# Mutations in an antibody Fv against an Asgard HTH iclR-type domain protein

The target was an HTH iclR-type domain-containing protein from the Asgard group, possibly a single domain of it.

Target sequence: MDEKKEKNNDELSDMLPTEVMERINLGVVGVSLSMYEEGMTLDELAEVTGIKHDSVKKCLNYLINNRMVKQISVKNTYKVVNFKKMLTLLIELGLIFPISEFKKQPKD

Starting Fv: VH: QVQLQQWGAGLLKPSETLSLTCAVYGGSISGNLWSWIRQPPGKGLEWIGEILSSGRTNYNPSLKSRVTMSVDTSKNQFSLKVSSVTAADTAVYFCARWDRKKSAIDVWGKGTTVTVSS VL: QSVLTQPPSASGTPGQRVSISCSGSSSSYFIPFVWWYQQLPGTAPKLLIFFNKKRPSGVPDRFSGSKSGTSASLAISGLRSEDEADYYCAAVDFSIFGRVFGTGTKVTVL

Modelled complex:
């Protein structure tokens, strides 16, 4: 029996290779976290995104290791600390269009 | 199917606090974001903000200093307060559900007309 | 804060195709996804299109959405009298990570 054929396609992640799924999860977690100035807990992120806790934690570790997110010592909360770098990541993940389409050159 | 019922005082004097409540039926307040949107007479829609079941909020910056939202998970309800109202706050106020699969506000209350008298 | 600009009105006769544009400021971050809402007179808005072009269950296929660059469009083909309503685009403003609605378009069926 191939149970994979009967998935309802409720979430894009169920139909994609592991590496592509990880990029989508990373983008969804990054956007969700950026929407809340005071940050979010792991549980809150899992609830809002529908992504499993282990996968959310993996995304958070990546964002922390790349200095976009910081864990606040109180209440296990995660907060964006580099808004510009987060936006660059979201562009790379295809969640927003490249800045070059605005035809502005920041080095001038 | 999720349904929203909203209520609150519809007639206010300047400087009073607007207070509205929205009850969620046919679903749980957990697992979704809950929004307030308003529409002045003859004008467009303005997003006021949203709240998670945990109480975390994201407010429209233009209103943030006067807006407070809250959630009561035990009653399956969420609420809006707008302090120091003026005639510019006269509008129909909608509560709504943000659905994570569509990333969209997809269920709306029927609206509450709020009038701020002169 | 970004503004989503729509024409204030659009009109057509029954059976015609009407298109409504929605565009953001060129000096803001791009808006990758657009949602469309239909608001019939005296009622709350209803989700019509999500993620630029997808339709919720129950929305007829004569409503279609598209997006190219910084501009999005809603098309109503086979216009009917019941399509007379206000239409709003919506998006996330990535400069503030907040939600924004377009200025709105009143569609009149002549």
């Amino acid at each position: 029996m191939d149970e994979k054929k009967e998935k309802n396609n409720d979430e894009l992640s169920d139909m994609l290779p592991t590496e592509v799924m990880e990029r989508i999860n990373l983008g969804v977690v990054g956007v969700s976290l950026s929407m809340y100035e005071e940050g979010m807990t792991l549980d809150e992120l899992a609830e809002v995104t529908g992504i499993k806790h282990d996968s959310v934690k993996k995304c958070l570790n990546y964002l922390i290791n790349n200095r976009m997110v910081k864990q606040i010592s109180v209440k296990n909360t995660y907060k964006v600390v580099n808004f510009k770098k987060m936006l660059t990541l979201l562009i790379e993940l295809g969640l927003i269009f490249p800045i070059s389409e605005f035809k502005k050159q920041p080095k001038d | 199917q999720v349904q929203l019922q909203q209520w609150g005082a519809g007639l206010l004097k300047p400087s009073e606090t607007l207070s509205l409540t929205c009850a969620v039926y046919g679903g749980s307040i957990s697992g979704n974001l809950w929004s307030w949107i308003r529409q002045p007479p003859g004008k467009g829609l303005e997003w006021i903000g949203e709240i998670l079941s945990s109480g975390r909020t994201n407010y429209n910056p233009s209103l943030k200093s006067r807006v407070t939202m809250s959630v009561d998970t035990s009653k399956n309800q969420f609420s809006l307060k707008v302090s120091s109202v003026t005639a510019a706050d006269t509008a129909v106020y909608f509560c709504a559900r943000w659905d994570r699969k569509k990333s969209a506000i997809d269920v709306w209350g029927k609206g509450t007309t709020v009038t701020v008298s002169s | 804060q970004s503004v989503l600009t729509q024409p204030p009105s659009a009109s057509g006769t029954p059976g015609q195709r009407v298109s409504i544009s929605c565009s953001g400021s060129s000096s803001s971050y791009f808006i990758p996804f657009v949602w469309w809402y239909q608001q019939l007179p005296g009622t709350a808005p209803k989700l019509l299109i999500f993620f630029n072009k997808k339709r919720p269950s129950g929305v007829p296929d004569r409503f279609s959405g598209s997006k190219s660059g910084t501009s999005a469009s809603l098309a109503i083909s086979g216009l009917r009298s019941e399509d007379e309503a206000d239409y709003y685009c919506a998006a996330v403003d990535f400069s503030i990570f907040g939600r924004v609605f377009g200025t709105g378009t009143k569609v009149t069926v002549l």

The site combined helices and loops. The heavy variable domain (VH) faced the target from M35 to G50, a stretch that included Y36 and the acidic E44 and E47. The light variable domain (VL) faced a largely nonpolar surface around target M35, F83, L87 and the loop from G94 to F97.

Nothing was tested at the bench: all structures and binding outcomes were computed. Each trial was compared with the template, meaning the best design up to that point. Binder residues are marked VH or VL and numbered sequentially along each chain.

## Trial 1: VH N58F

The predicted consequence of VH N58F was greatly weakened binding. In CDR-H2, the asparagine had hydrogen-bonded to the backbone of target M35 and rested against Y36. Phenylalanine could not supply that bond and needed more room. Either difference may have mattered, though the variant could not be placed reliably on the target.

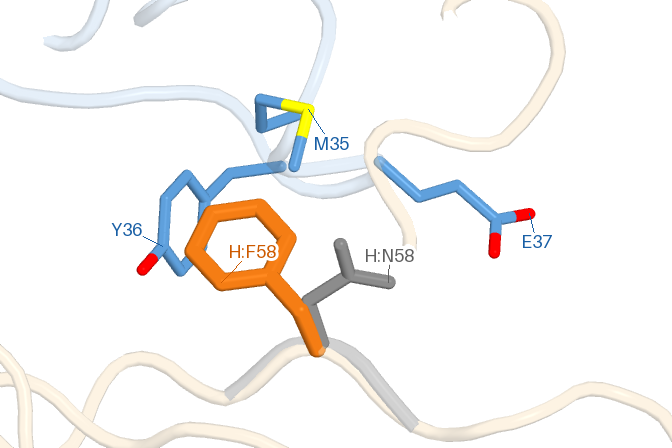
VH N58F laid onto the template's pose near target M35, Y36 and E37, with the old side chain gray, the new one orange and target residues blue. These views use one predicted model apiece and draw its polar contacts as dashes; only those that persist from model to model count as bonds in the text.

## Trial 2: VL F30D

With VL F30D, predicted affinity worsened sharply. The CDR-L1 phenylalanine had lain against target F97, whereas the aspartate variant had no dependable binding geometry. A charge that prefers water was probably a poor substitute for a ring beside this nonpolar loop.

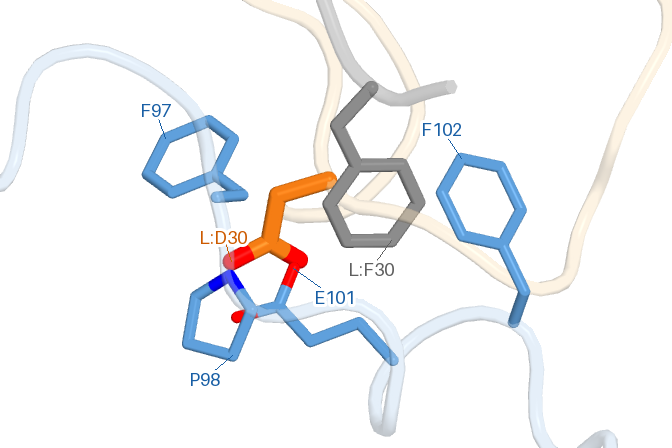
VL F30D laid onto the template's pose, near target F97, P98, E101 and F102.

## Trial 3: VH W98F

Relative to the template, VH W98F was predicted to strongly disfavor complex formation. This CDR-H3 tryptophan had no consistent target contact in the starting design, yet phenylalanine left the modelled complex uncertain. The contacts did not explain the loss.

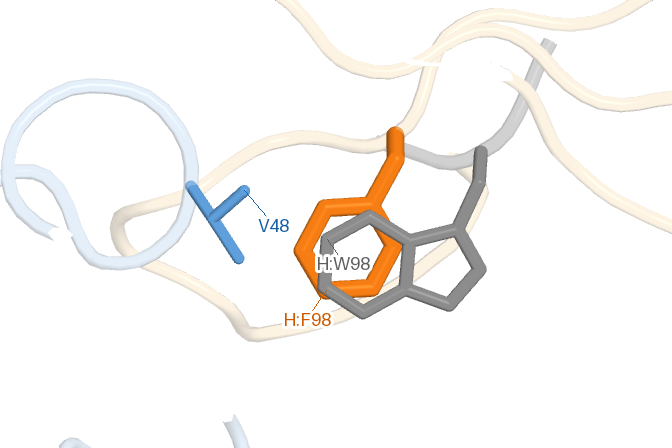
VH W98F beside target V48.

## Trial 4: VH L52F

Against the target, the VH L52F variant performed far worse than the template in the predictions. The CDR-H2 leucine had nestled against target Y36 and V48, and no trustworthy arrangement emerged with phenylalanine. Both side chains are hydrophobic, so the rigid ring may have been the wrong shape for this template.

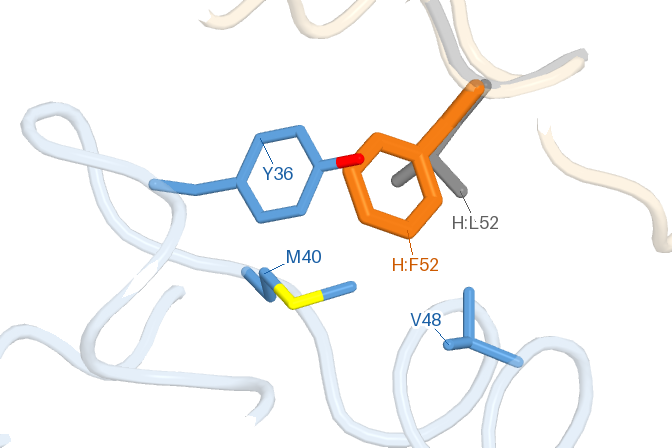
VH L52F laid onto the template's pose, among target Y36, M40 and V48.

## Trial 5: VH L52K

Benchmarked against the template, VH L52K ranked far lower for predicted binding. The leucine's contacts with target Y36 and V48 gave way to an unresolved interface. Although the acidic target E44 lay nearby, the cost of placing a charge in a nonpolar contact probably outweighed any attraction.

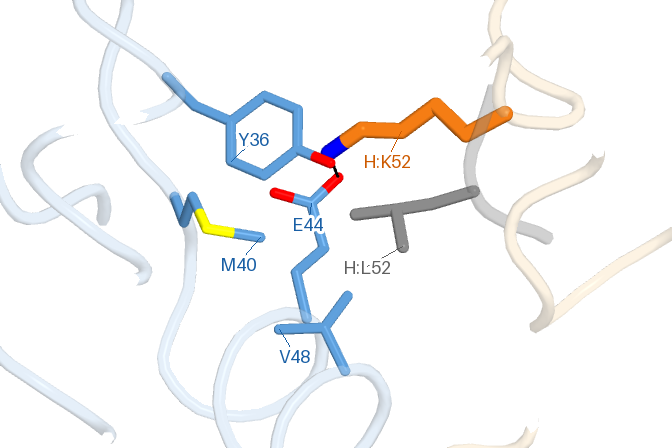
VH L52K among target Y36, M40, E44 and V48.

## Trial 6: VH L33W

Once VH L33W was made, binding was expected to be much poorer. The CDR-H1 leucine had met target V48, while the tryptophan variant found no convincing fit. The large indole may have crowded a spot that leucine already filled.

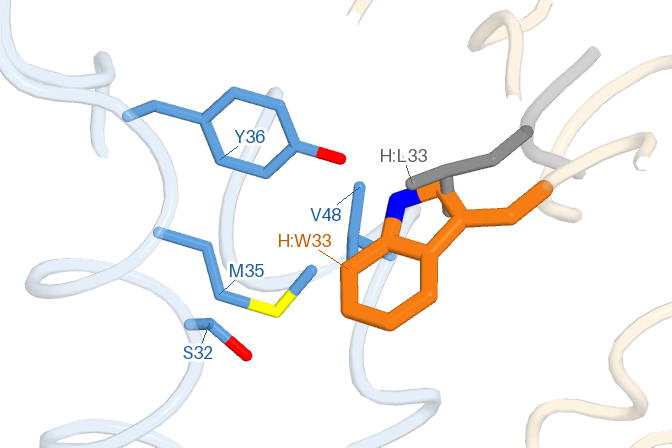
VH L33W near target S32, M35, Y36 and V48.

## Trial 7: VL S28L

VL S28L resulted in much weaker predicted binding. The CDR-L1 serine had only grazed target F102, and with leucine the Fv's placement became uncertain. So slight a contact did not account for the result, though the loop may have needed a small or polar residue here.

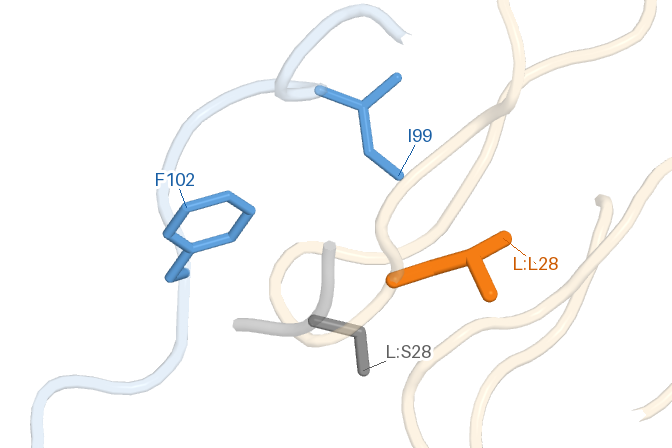
VL S28L near target I99 and F102.

## Trial 8: VL P32N

Following VL P32N, predicted affinity improved. The CDR-L1 proline had leaned on target L95 and I96. Asparagine stayed against L95, hydrogen-bonded to the backbone of target G94, and formed a backbone-to-backbone hydrogen bond with L95. Proline lacks a backbone NH and a polar side chain, so the gain plausibly came from pairing with the target loop's exposed main chain.

Elsewhere, VH W98 came to rest on target V48, and VL Y29 reached target I96. This variant became the template.

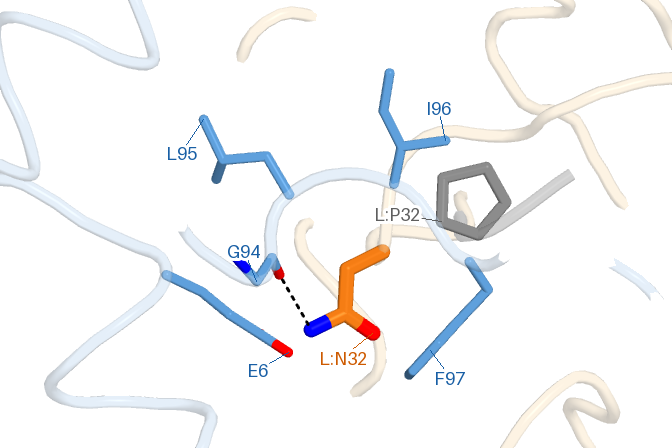
VL P32N beside target G94, L95, I96 and F97.

## Trial 9: VH R56K+T57F+R100K

In the modelling, VH R56K+T57F+R100K seemed to favor complex formation relative to the template. In CDR-H2, VH K56 kept the arginine's salt bridge to target E44 and its hydrogen bond to the G39 backbone, but shed the packing against Y36, G39 and M40. VH F57, like the threonine, only brushed target Y36. In CDR-H3, VH R100 had bonded to the backbone of target E47 and touched V48 and G50; lysine simply lay against E47 and G50.

VH W98 gained a hydrogen bond to the backbone of target V48. Meanwhile, VH G31 lost its bond to target E47, VH L52 left target V48, and VH S54 stopped packing against target E44. The lysines may have let the loops resettle while conserving charge, but no single mutation could be credited. All three were carried forward.

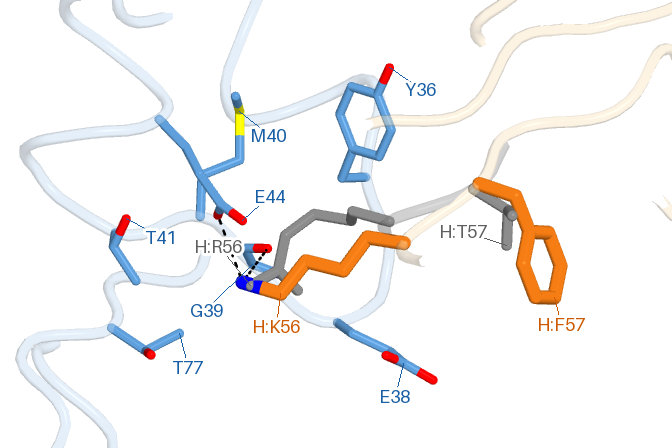
VH R56K+T57F near target Y36, G39, M40 and E44.

## Trial 10: VH L52F+N58L + VL I31Y

The VH L52F+N58L + VL I31Y variant was predicted to perform worse than the template. VH F52 spread from the leucine's contact with target Y36 to reach M40, E44 and E47 as well. VH L58 lay against target M35 and Y36 without the asparagine's backbone hydrogen bond. In CDR-L1, VL Y31 kept target V31 but exchanged I96 for L95.

VL S28 and VL F30 picked up target I99, and VH K56 gained packing on target Y36 as VH E50 lost it. The broader contact may have failed to repay the missing bond to M35, although the mutations were not separated.

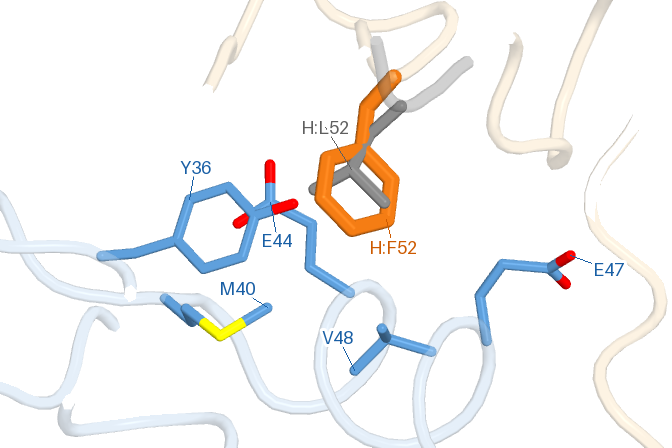
VH L52F among target Y36, M40, E44, E47 and V48.

## Trial 11: VH W98V

VH W98V ranked far below the template for computed binding. By now the tryptophan both lay against target V48 and hydrogen-bonded to its backbone. Valine, short and without a side-chain donor, held no lasting contact. The Fv shifted, and VH K100 lost target E47 and G50. New contacts, including a salt bridge from VH K64 to target E37, did not compensate, suggesting that the indole helped seat CDR-H3.

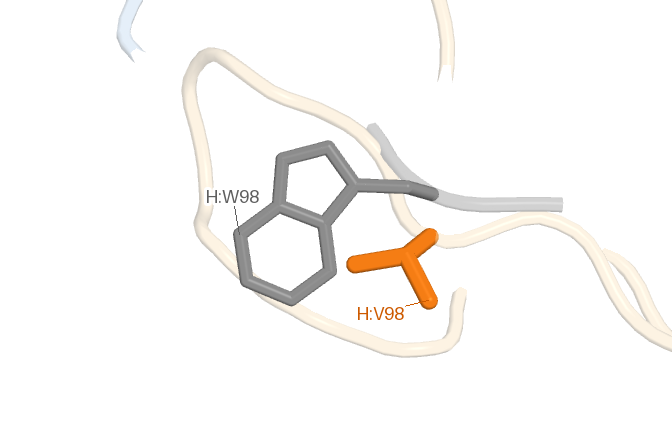
VH W98V, with the template laid onto the new pose and no target residue close enough to draw.

## Trial 12: VL F97L

With VL F97L in place, binding was expected to be better. The CDR-L3 phenylalanine had touched target S34, M35 and F83. Leucine retained S34 and F83 and released M35, while nearby VL F94 gained target M86. A smaller hydrophobic side chain perhaps let the loop settle more comfortably against these helices. The mutation joined the template.

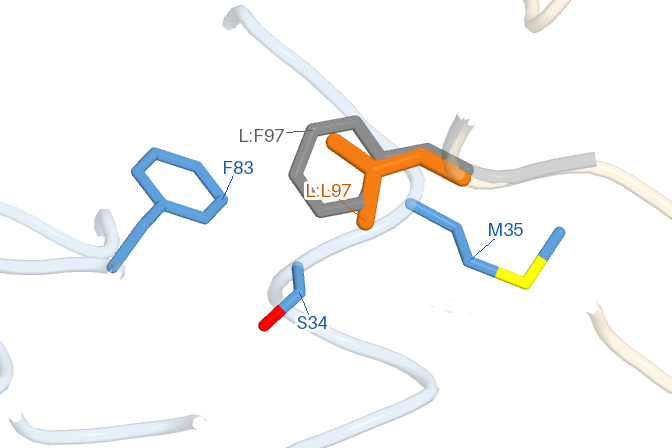
VL F97L against target S34, M35 and F83.

## Trial 13: VH L52V+K56T+N58Y

The computed effect of VH L52V+K56T+N58Y was severely weakened binding. In the template, VH L52 had contacted target Y36 and E44, VH K56 had bonded to target E44 and G39, and VH N58 to the target M35 backbone. The variant yielded no credible complex. Removing a charge, trimming the leucine and enlarging the asparagine together probably undid the fit of CDR-H2, with each mutation's share unknown.

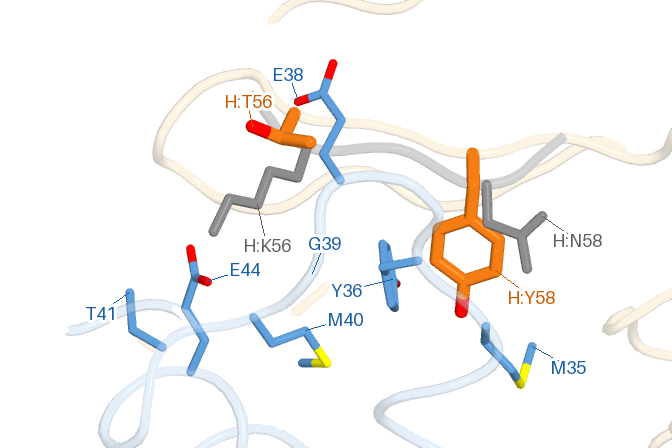
VH K56T+N58Y laid onto the template's pose, near target M35, Y36, G39 and E44.

## Trial 14: VL F30V

Predicted affinity worsened with VL F30V. In this template the phenylalanine only skimmed target L95, I96 and F97, and valine did the same, so the local contacts offered no explanation. VL F94 lost target M86, which hinted at an indirect effect on how VL sat.

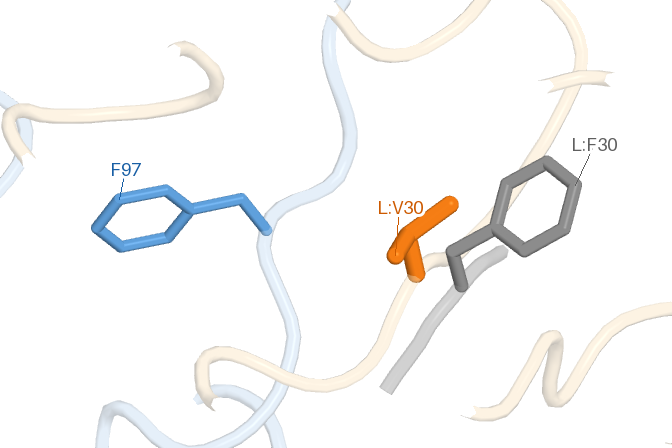
VL F30V beside target F97.

## Trial 15: VH F57T+W98N + VL K54Y

Compared with the template, VH F57T+W98N + VL K54Y was modelled as heavily disfavoring complex formation. The threonine restored at VH 57 remained marginal to target Y36. VH N98 lost the tryptophan's packing and hydrogen bond at target V48. In CDR-L2, VL K54 had scarcely reached target E11 and L12, whereas tyrosine lay against L12, M15 and L16.

Further contacts formed with target D10 and I24, but VL F94 lost target M86 and VL R99 lost target M35. Given trials 3 and 11, removing the tryptophan was the likeliest cause, though it was not isolated here.

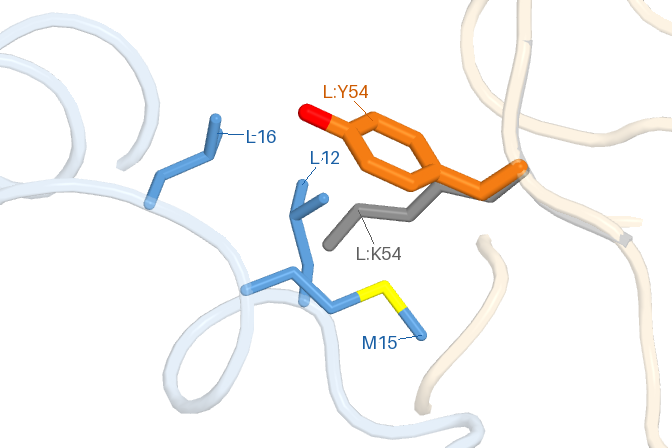
VL K54Y near target L12, M15 and L16, with the template laid onto the new pose.

## Trial 16: VH K100H

The VH K100H variant performed on par with the template in the predictions. Histidine kept the lysine's contact with target G50 but not E47, and VH L52 drew away from target E44. Since histidine is mostly neutral, a full positive charge seemed dispensable here. The template kept its lysine.

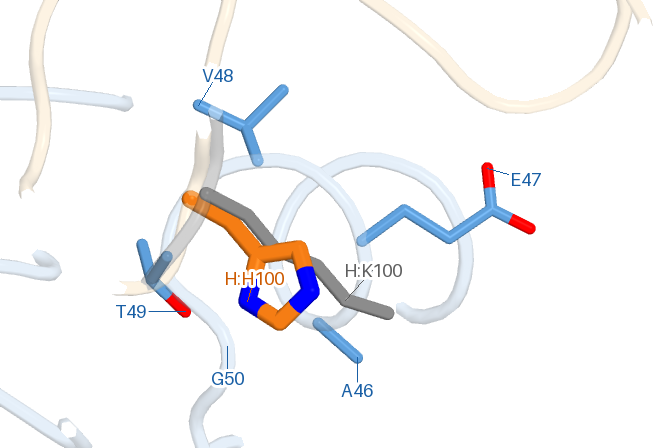
VH K100H beside target A46 through G50.

## Trial 17: VH E50I+S54H + VL F30I

Set against the template, VH E50I+S54H + VL F30I ranked much lower for predicted binding. In CDR-H2, VH E50 had hydrogen-bonded to target Y36 and VH S54 to target E44, while VL F30 had made only glancing contact. No reliable complex emerged for the variant. Isoleucine could not replace the glutamate's bond, and histidine may have been too bulky to stand in for serine, but any of the three mutations could have contributed.

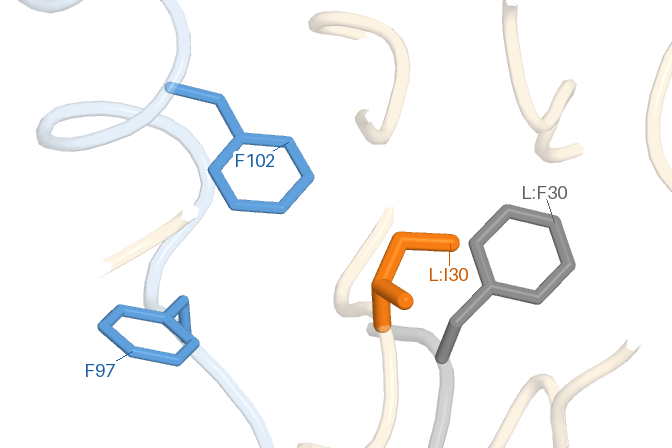
VL F30I near target F97 and F102.

## Trial 18: VH K56S+K101D + VL Y29I

After VH K56S+K101D + VL Y29I, binding was expected to be far poorer. VH S56 hydrogen-bonded to target E44 but gave up the lysine's salt bridge and its bond to the G39 backbone. In CDR-H3, VH D101 touched target K7, where lysine had had no regular partner. VL I29 kept target I96 but lost the tyrosine's reach to L87 and F102.

VL F94 also exchanged target M86 for F83, and VH L52 regained target V48. The lost charge pair and reduced nonpolar coverage were plausible causes that this trial could not separate.

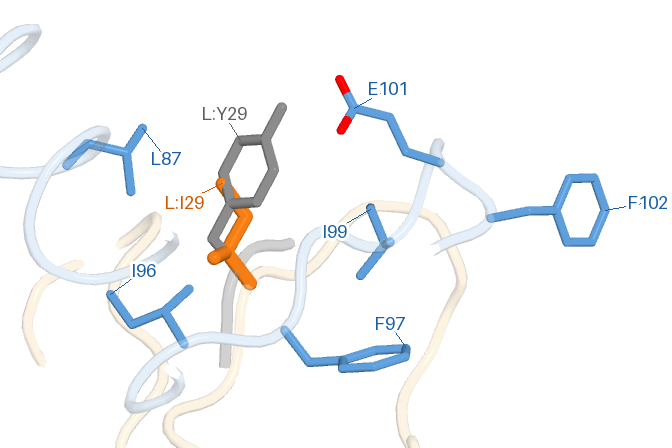
VL Y29I near target L87, I96, F97 and F102.

## Final design: VH R56K+T57F+R100K + VL P32N+F97L

The best design was the trial 12 variant, which also carried the mutations from trials 8 and 9. It ranked far above the start for predicted binding, and its interface was modelled with confidence.

Final Fv: VH: QVQLQQWGAGLLKPSETLSLTCAVYGGSISGNLWSWIRQPPGKGLEWIGEILSSGKFNYNPSLKSRVTMSVDTSKNQFSLKVSSVTAADTAVYFCARWDKKKSAIDVWGKGTTVTVSS VL: QSVLTQPPSASGTPGQRVSISCSGSSSSYFINFVWWYQQLPGTAPKLLIFFNKKRPSGVPDRFSGSKSGTSASLAISGLRSEDEADYYCAAVDFSILGRVFGTGTKVTVL

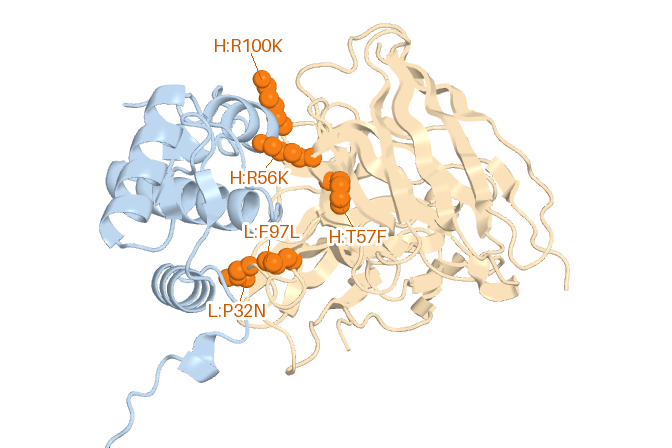
The whole final complex, with the target pale blue, the binder pale orange and the side chains that differ from the start as orange spheres.

## What the target wanted from a binder

On the VH side, the predictions favored well-placed polar groups around compact hydrophobic residues. VH E50 bonded to target Y36, VH N58 to the target M35 backbone, and VH S54 and a positive residue at VH 56 engaged target E44. Leucines suited VH 33 and 52. Tryptophan at VH 98 offered target V48 both a broad surface and a hydrogen-bond donor, and every variant lacking it fared far worse. VH 100 was more tolerant, accepting lysine or histidine.

On the VL side, the predictions favored nonpolar coverage together with backbone pairing. The aromatic VL Y29 and VL F94 covered the patch around target L87 and I96, asparagine at VL 32 paired with target G94 and L95, and leucine at VL 97 suited target S34 and F83. Phenylalanine remained preferable at VL 30 despite its light contact.

The predictions argued against extra bulk at VH 33 or VL 28, an aromatic ring or lysine at VH 52, and hydrophobic replacements for VH N58. Added contact at the edge of the site did not rescue variants that had given up hydrogen bonds to the target's backbone.